# Editing a minibinder against a DUF4145 domain-containing protein

The target was a DUF4145 domain-containing protein from Enterobacteriaceae.

Target sequence: MNFYVFMNVAQFDVVPDSMIQIMSTTDNIGAVLRSHLICEQLAEAWVCGICNNENVFGTADDRVKIECNAKLKVARNLGLPIPLYNAMKRLNTLRNLFAHTHQADISDNVIASITDNIRSMSPDRTLVGLADPEIEIYDEDGSVQGRHLFSSTATPGRIKLAVLTAEIIRHTVQKAQEINTARSIADFTMR

Starting binder sequence: MTIEEYVELFFKGGAAFFPRKDEEEVLKLALKLAKKDKRPKYFFTIKLGDDFLLIHTSNKDILK

Backbone model:
């Protein structure tokens, strides 16, 4: 793994707007699409980082067109942790369902499947220390204006999906950094 | 890199992960920078075990 190639391909500059849109929309289709696009880009970044080549999927002028499911399989075969592969695949399956049907519900089964994969990467004692992921929303004065608990049945599925997408990002970045063999040197231009 | 410098990078990028132990200091610094910019800023945190994701926006629809 070259972590700096991974970070360069991951396109984290679009993640803030994607997360804001997931949080602020009532459109489940848009929320699933945005979460899926983040996951697809992470899988591409993993492959490029392992191969030490930012252009594995082509340059801007000559892109290699590959279905997301194929990118995920390549990433898995290049050492992407199986739980992250399963989570990203579940999102891709949900996106395909929304594209081909009038389905617009983010089912509890999808949320549970992704959650179970994420939890398999963390010891239960880590989750006991913070048993329930939460979102807090602050106004410009620092006052809490809203709060969501991941475990609450009142929390919309798209909000739970935002939490899981943040977990997928965190675990993928941490794992890429953990297996990095490149050194930090002053000739990196990632900033 | 100091915590202040990292919070400044967060403002440029729009999001970053921070250690949960630093949450109070990070939010204080972020609010201070938001007031200097004189544009309405809303923040949200996604708290994920030992880390949290911090995001800022001027979109008040996140309050709904």
């Amino acid at each position: 793994m070259n972590f700096y190639v991974f970070m360069n391909v991951a396109q984290f500059d679009v993640v803030p707007d994607s997360m804001i849109q997931i949080m602020s929309t009532t459109d489940n289709i848009g929320a699933v699409l945005r979460s899926h696009l983040i996951c697809e880009q992470l899988a591409e970044a993993w492959v490029c980082g392992i191969c030490n080549n930012e252009n594995v999927f082509g340059t801007a002028d000559d892109r290699v067109k590959i279905e997301c499911n194929a990118k995920l399989k390549v990433a898995r075969n290049l050492g992407l942790p199986i739980p992250l592969y399963n989570a990203m695949k579940r999102l891709n399956t949900l996106r395909n369902l929304f594209a081909h049907t009038h389905q617009a519900d983010i089912s509890d089964n999808v949320i549970a499947s992704i959650t179970d994969n994420i939890r398999s990467m963390s010891p239960d004692r880590t989750l006991v220390g913070l048993a329930d992921p939460e979102i807090e929303i602050y106004d410009e004065d620092g006052s809490v204006q809203g709060r969501h608990l991941f475990s609450s049945t009142a929390t919309p599925g798209r909000i739970k999906l935002a939490v899981l997408t943040a977990e997928i990002i965190r675990h993928t970045v941490q794992k890429a950094q953990e297996i990095n063999t490149a050194r930090s040197i002053a000739d990196f231009t990632m900033r | 890199m100091t915590i202040e410098e990292y919070v400044e990078l967060f403002f440029k990028g729009g999001a970053a992960f921070f250690p949960r132990k630093d949450e109070e200091e990070v939010l204080k610094l972020a609010l201070k920078l938001a007031k200097k910019d004189k544009r309405p800023k809303y923040f949200f945190t996604i708290k994920l075990g030992d880390d949290f994701l911090l995001i800022h926006t001027s979109n008040k629809d996140i309050l709904k």

All structures and outcomes here came from comparing computed interfaces, and none was measured.

## 1. K47L

Binder K47, on strand 2, formed salt bridges with target E134 and E136. The prediction for K47L was impaired binding relative to the baseline, the best design so far, so the edit was dropped. Leucine kept the backbone hydrogen bond to E134 but could not pair with either charge, the likely cost.

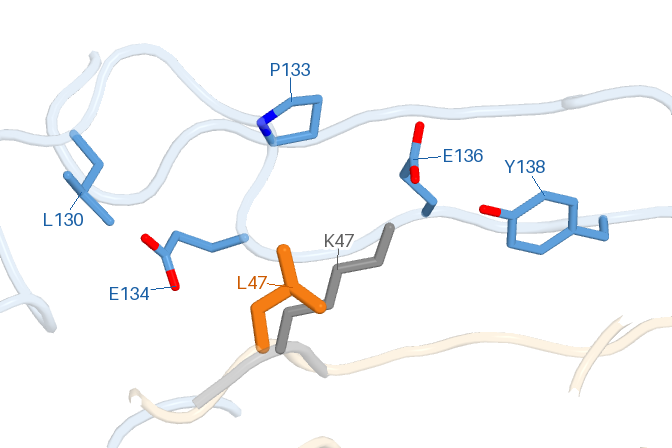
K47L near target E134 and E136, with the old side chain gray, the new one orange and target residues blue. Here and below, any dashes link polar atoms that lie close in one sampled model; the discussion ignores those that don't recur across predictions.

## 2. I55L

Binder I55, on strand 3, lay against target M19 and I20. After I55L, predicted affinity fell, and the baseline stood. Leucine also reached target P16, while binder I46 gained target M23 and binder F44 lost M19. This reshuffling did not clearly explain the loss.

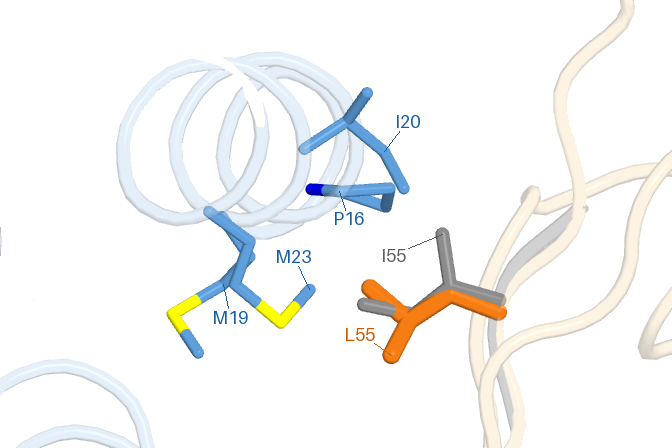
I55L with target P16, M19, I20 and M23.

## 3. K41S

Binder K41, in a loop, made a backbone hydrogen bond with target E140. The modelled effect of K41S was a large reduction in binding. The bond survived, but binder F44 lost target M19 and I20. Removing a positive charge beside the target's acidic loop may have unsettled the fit.

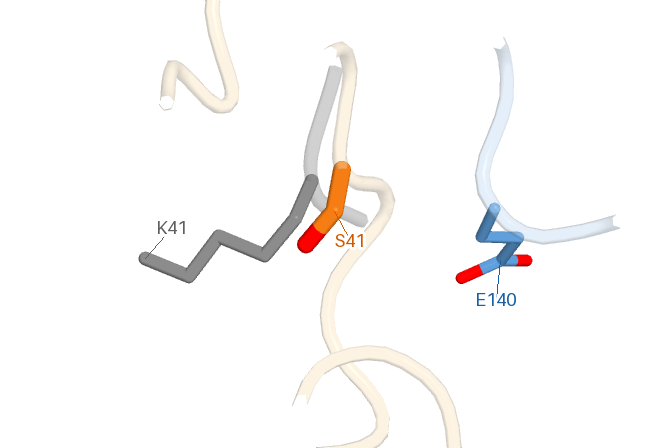
K41S beside target E140.

## 4. L9H

Binder L9, on helix 1, had no stable contact with the target. The L9H design was predicted to bind about as tightly as the baseline and was not adopted. Histidine made no lasting contact either, consistent with a position outside the interface.

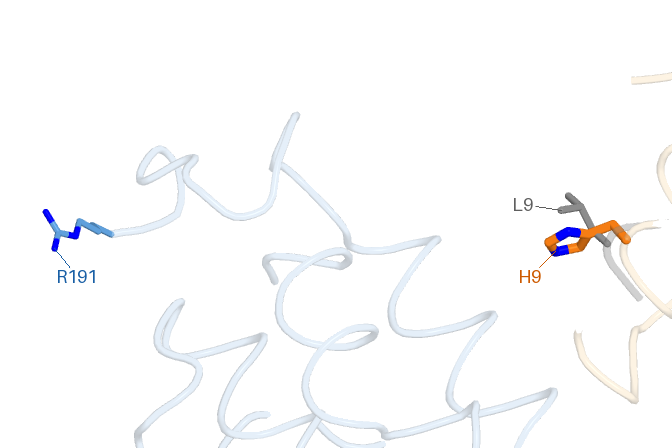
L9H with target R191.

## 5. F17Y/I62L

Binder F17, on strand 1, rested on target I169 and R170, and loop residue I62 on target I137. With F17Y/I62L, predicted binding suffered. Tyrosine kept both contacts and added a hydrogen bond to the backbone of target A166, while L62 shifted to target I20. Neither edit could be blamed individually.

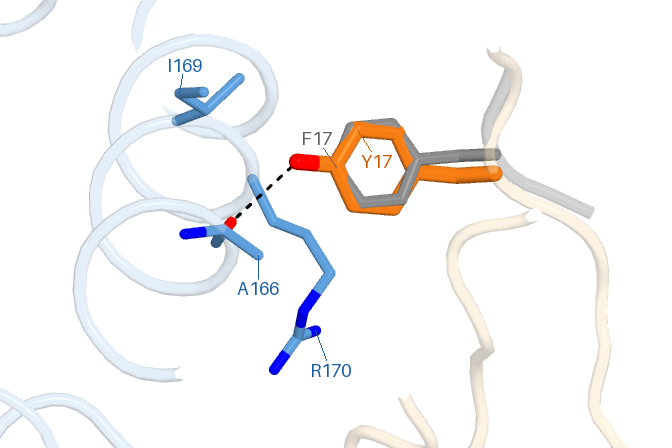
F17Y with target A166, I169 and R170.

## 6. F17L

The same binder ring, lying across target I169 and R170, was next replaced alone. For F17L, modelled association was disfavored relative to the baseline. Leucine retained R170 but lost I169, suggesting that it was too small to cover both.

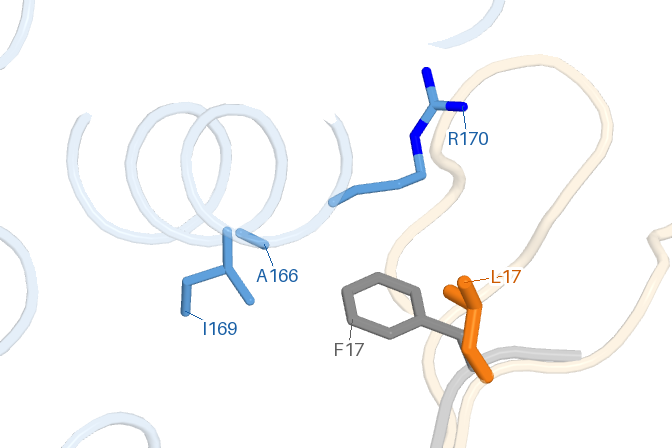
F17L with target A166, I169 and R170.

## 7. R20P

Binder R20, in a loop, only grazed target L130. The calculation for R20P showed impaired binding. Proline had no persistent target contact, and so small a change explained little. Its rigid backbone may have strained the loop.

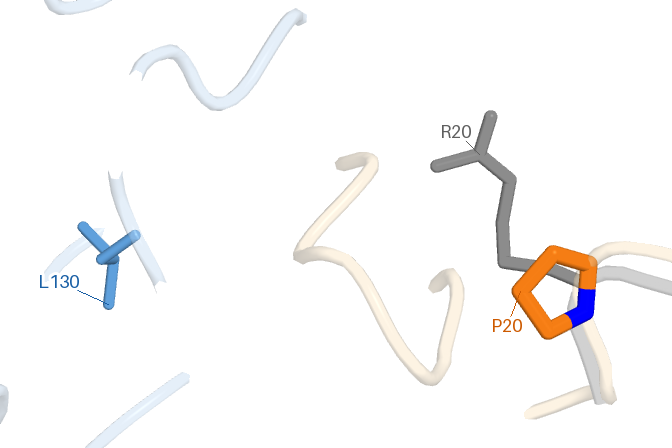
R20P near target L130.

## 8. F17Q

Binder F17, the partner of target I169 and R170, was changed to glutamine. After F17Q, the binder showed a large loss in predicted affinity. No reliable binding arrangement emerged, so its contacts could not be read. A polar amide was probably a poor substitute for a broad nonpolar ring.

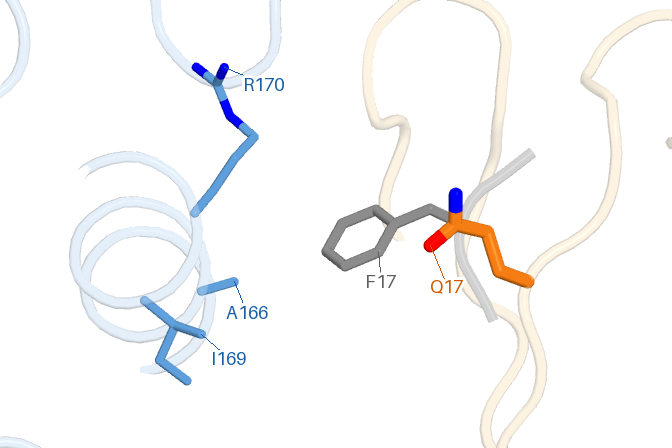
F17Q with target A166, I169 and R170.

## 9. T45M

Binder T45, on strand 2, hydrogen-bonded through its backbone to target E136 and leaned on target Y138. The predicted effect of T45M was an improvement, and this design became the baseline. Methionine kept both interactions, and its longer, flexible side chain may have fitted the tyrosine ring better. Elsewhere, binder K41 gained a salt bridge to target E140 and binder I46 reached target M23, although binder F44 lost target M19.

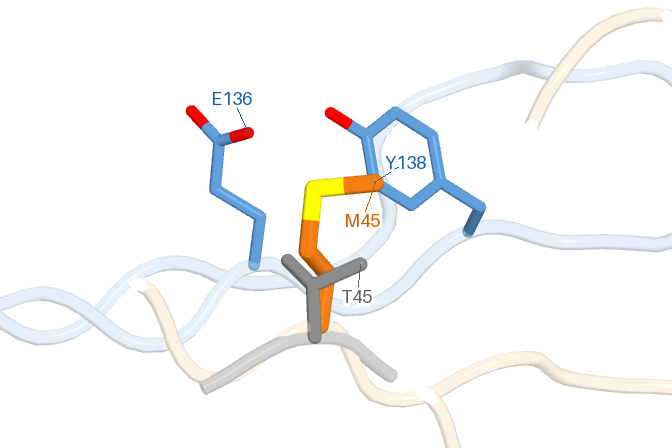
T45M with target E136 and Y138.

## 10. L53T

Binder L53, on strand 3, lightly brushed target M19 and A166. The L53T design was modelled as a far looser binder, so the T45M baseline stayed. Threonine made no steady target contact, and binder A15 lost target P16. Leucine may have filled nonpolar space that supported the interface, despite touching the target so little.

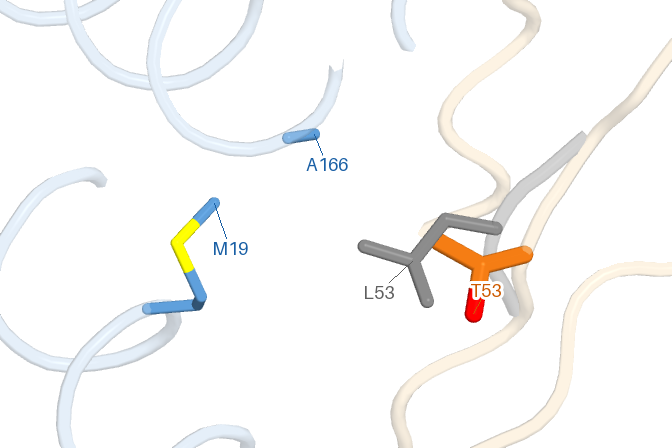
L53T with target M19 and A166.

## 11. A15I/Y42N

Binder A15, on strand 1, touched target P16, and Y42, on strand 2, lay against target D139. With A15I/Y42N, predicted binding suffered badly. Isoleucine still met P16, but asparagine only skimmed the target, and the bridge from binder K41 to target E140 disappeared. Crowding at position 15 or the missing ring at 42 could each have contributed.

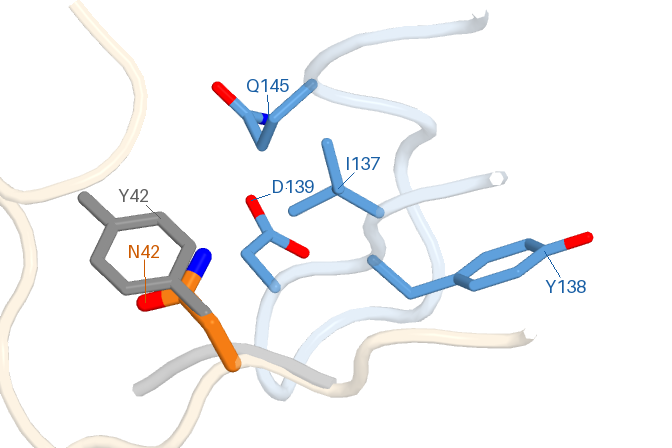
Y42N with target I137, Y138, D139 and Q145.

## 12. K35D

Binder K35, on helix 2, had only marginal contact with target E140. For K35D, computed association was strongly disfavored. Aspartate made no stable contact, and binder K41 lost both its backbone bond and its salt bridge to E140. The reversed charge probably repelled the acidic target loop carrying E140 and D141.

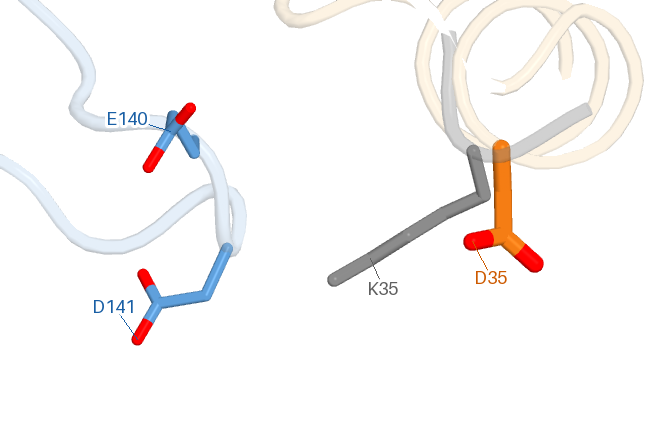
K35D near target E140 and D141.

## 13. K47F

In this baseline, binder K47 lay against target E134 and E136 and formed a salt bridge with the latter. K47F was predicted to impair binding. Phenylalanine touched both glutamates and preserved the backbone bond, but the salt bridge was gone. Together with K47L, this suggested that the site needed charge more than bulk.

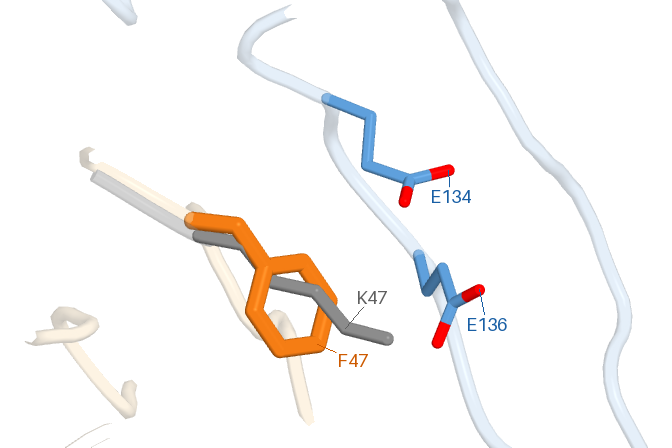
K47F with target E134 and E136.

## 14. L48E

Binder L48, in the loop after strand 2, sat against target A166 and E167. After L48E, modelled affinity dropped below the baseline. Glutamate gained a salt bridge to target R170 and touched target P133, but left A166 and sat close to the like-charged E167. Repulsion and lost nonpolar contact probably outweighed the new pairing.

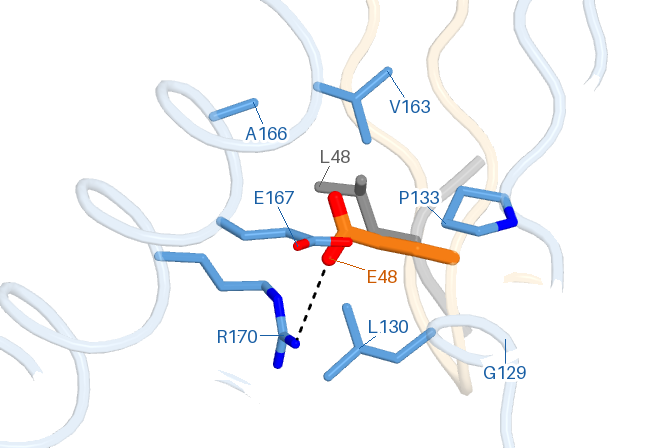
L48E with target P133, A166, E167 and R170.

## 15. I55M

Binder I55 now spanned target P16, M19 and I20. The computed effect of I55M was a reduction in binding. Methionine held only M19, and binder K41 lost its bonds to target E140. An unbranched side chain apparently covered this nonpolar patch less well.

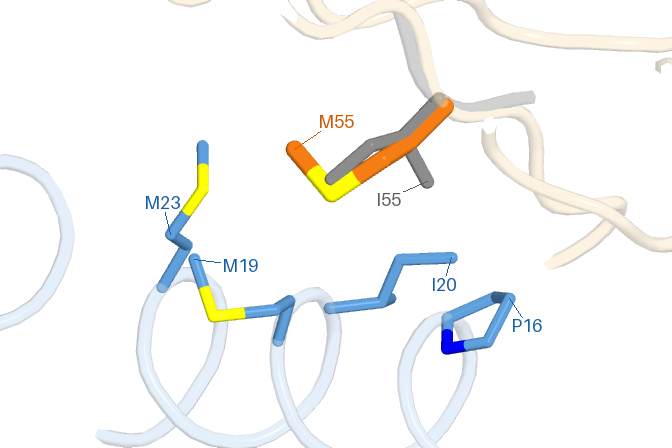
I55M with target P16, M19, I20 and M23.

## 16. I55L

Binder I55, against target P16, M19 and I20, was changed to leucine again, this time alongside M45. The design was predicted to bind more tightly and became the baseline. Leucine kept the same partners, and binder I62 gained target I20, while binder D50 lost a salt bridge to target R125. The contacts did not explain the reversal from design 2, but T45M was the only difference in sequence, so the preference seemed to depend on it.

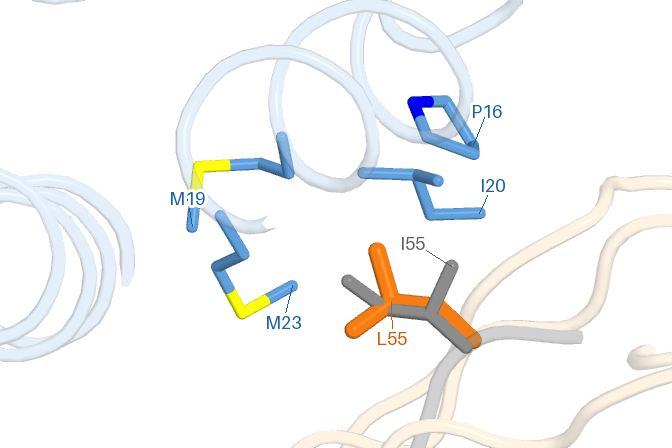
I55L with target P16, M19, I20 and M23.

## 17. F43Y

Binder F43, on strand 2, made a backbone hydrogen bond with target Y138. With F43Y, predicted binding was essentially unaffected, and the edit was set aside. Tyrosine kept the bond and added packing against Y138, but binder K41 lost its bridge to target E140. Gains and losses may have cancelled.

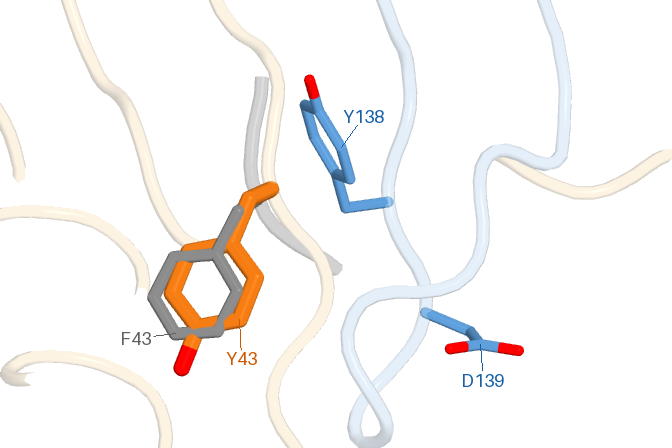
F43Y with target Y138 and D139.

## 18. L31V/F43Y

Binder L31, on helix 2, touched target G142, while binder F43 held its backbone bond to target Y138. For L31V/F43Y, modelled association was favored over the baseline, and both edits were kept. Y43 again lay against Y138 and V31 met target D141. Binder K35 gained a salt bridge to D141, while binder K41 again lost its bridge to target E140. Since F43Y alone had been neutral, L31V appeared to make the difference, alone or with the tyrosine. The smaller valine may have let the acidic loop settle against helix 2.

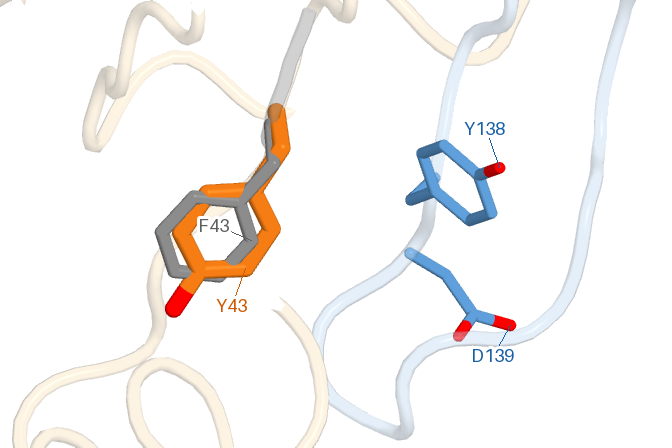
F43Y with target Y138 and D139.

## The final design and what the target wants

The best design carried L31V/F43Y/T45M/I55L. It was predicted to bind far better than the start, with a confidently modelled interface.

Final binder sequence: MTIEEYVELFFKGGAAFFPRKDEEEVLKLAVKLAKKDKRPKYYFMIKLGDDFLLLHTSNKDILK

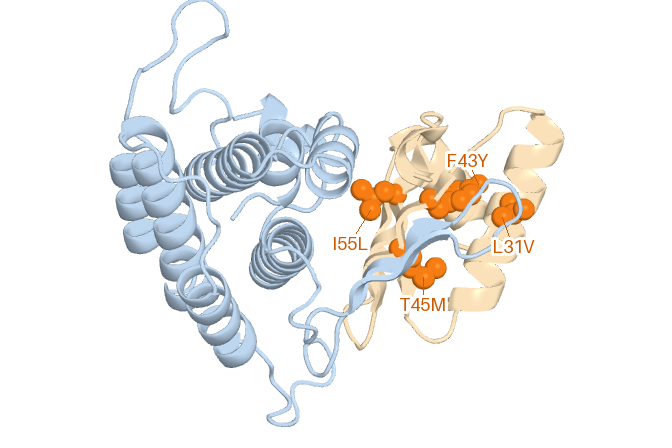
The final complex, with the target pale blue, the binder pale orange and side chains that differ from the start as orange spheres.

The predictions favored a binder whose strand 2 paired with the target's strand, through backbone bonds from binder positions 43, 45 and 47 to target Y138, E136 and E134. Methionine beat threonine at 45, against Y138, and either aromatic ring was tolerated at 43.

Nonpolar binder side chains covered the target's helices: F44 on I20 and M23, I46 on M23, V163 and A166, and L55 on P16, M19 and I20. F44 and I46 were never varied. The predictions favored phenylalanine at binder position 17, leucine at 48 and 53, and a branched side chain at 55, where leucine won only alongside M45.

Near the target's acidic strand and loop, they favored lysine at binder positions 35, 41 and 47, and valine at 31 in the presence of Y43. Binder D51, also unvaried, paired with target R170.

The changes to avoid, by these predictions, were removing those lysines, placing acids at binder positions 35 or 48, putting polar residues at 17 or 53, and introducing proline at 20. Even a residue that hardly touched the target, such as binder L53, could be costly to replace.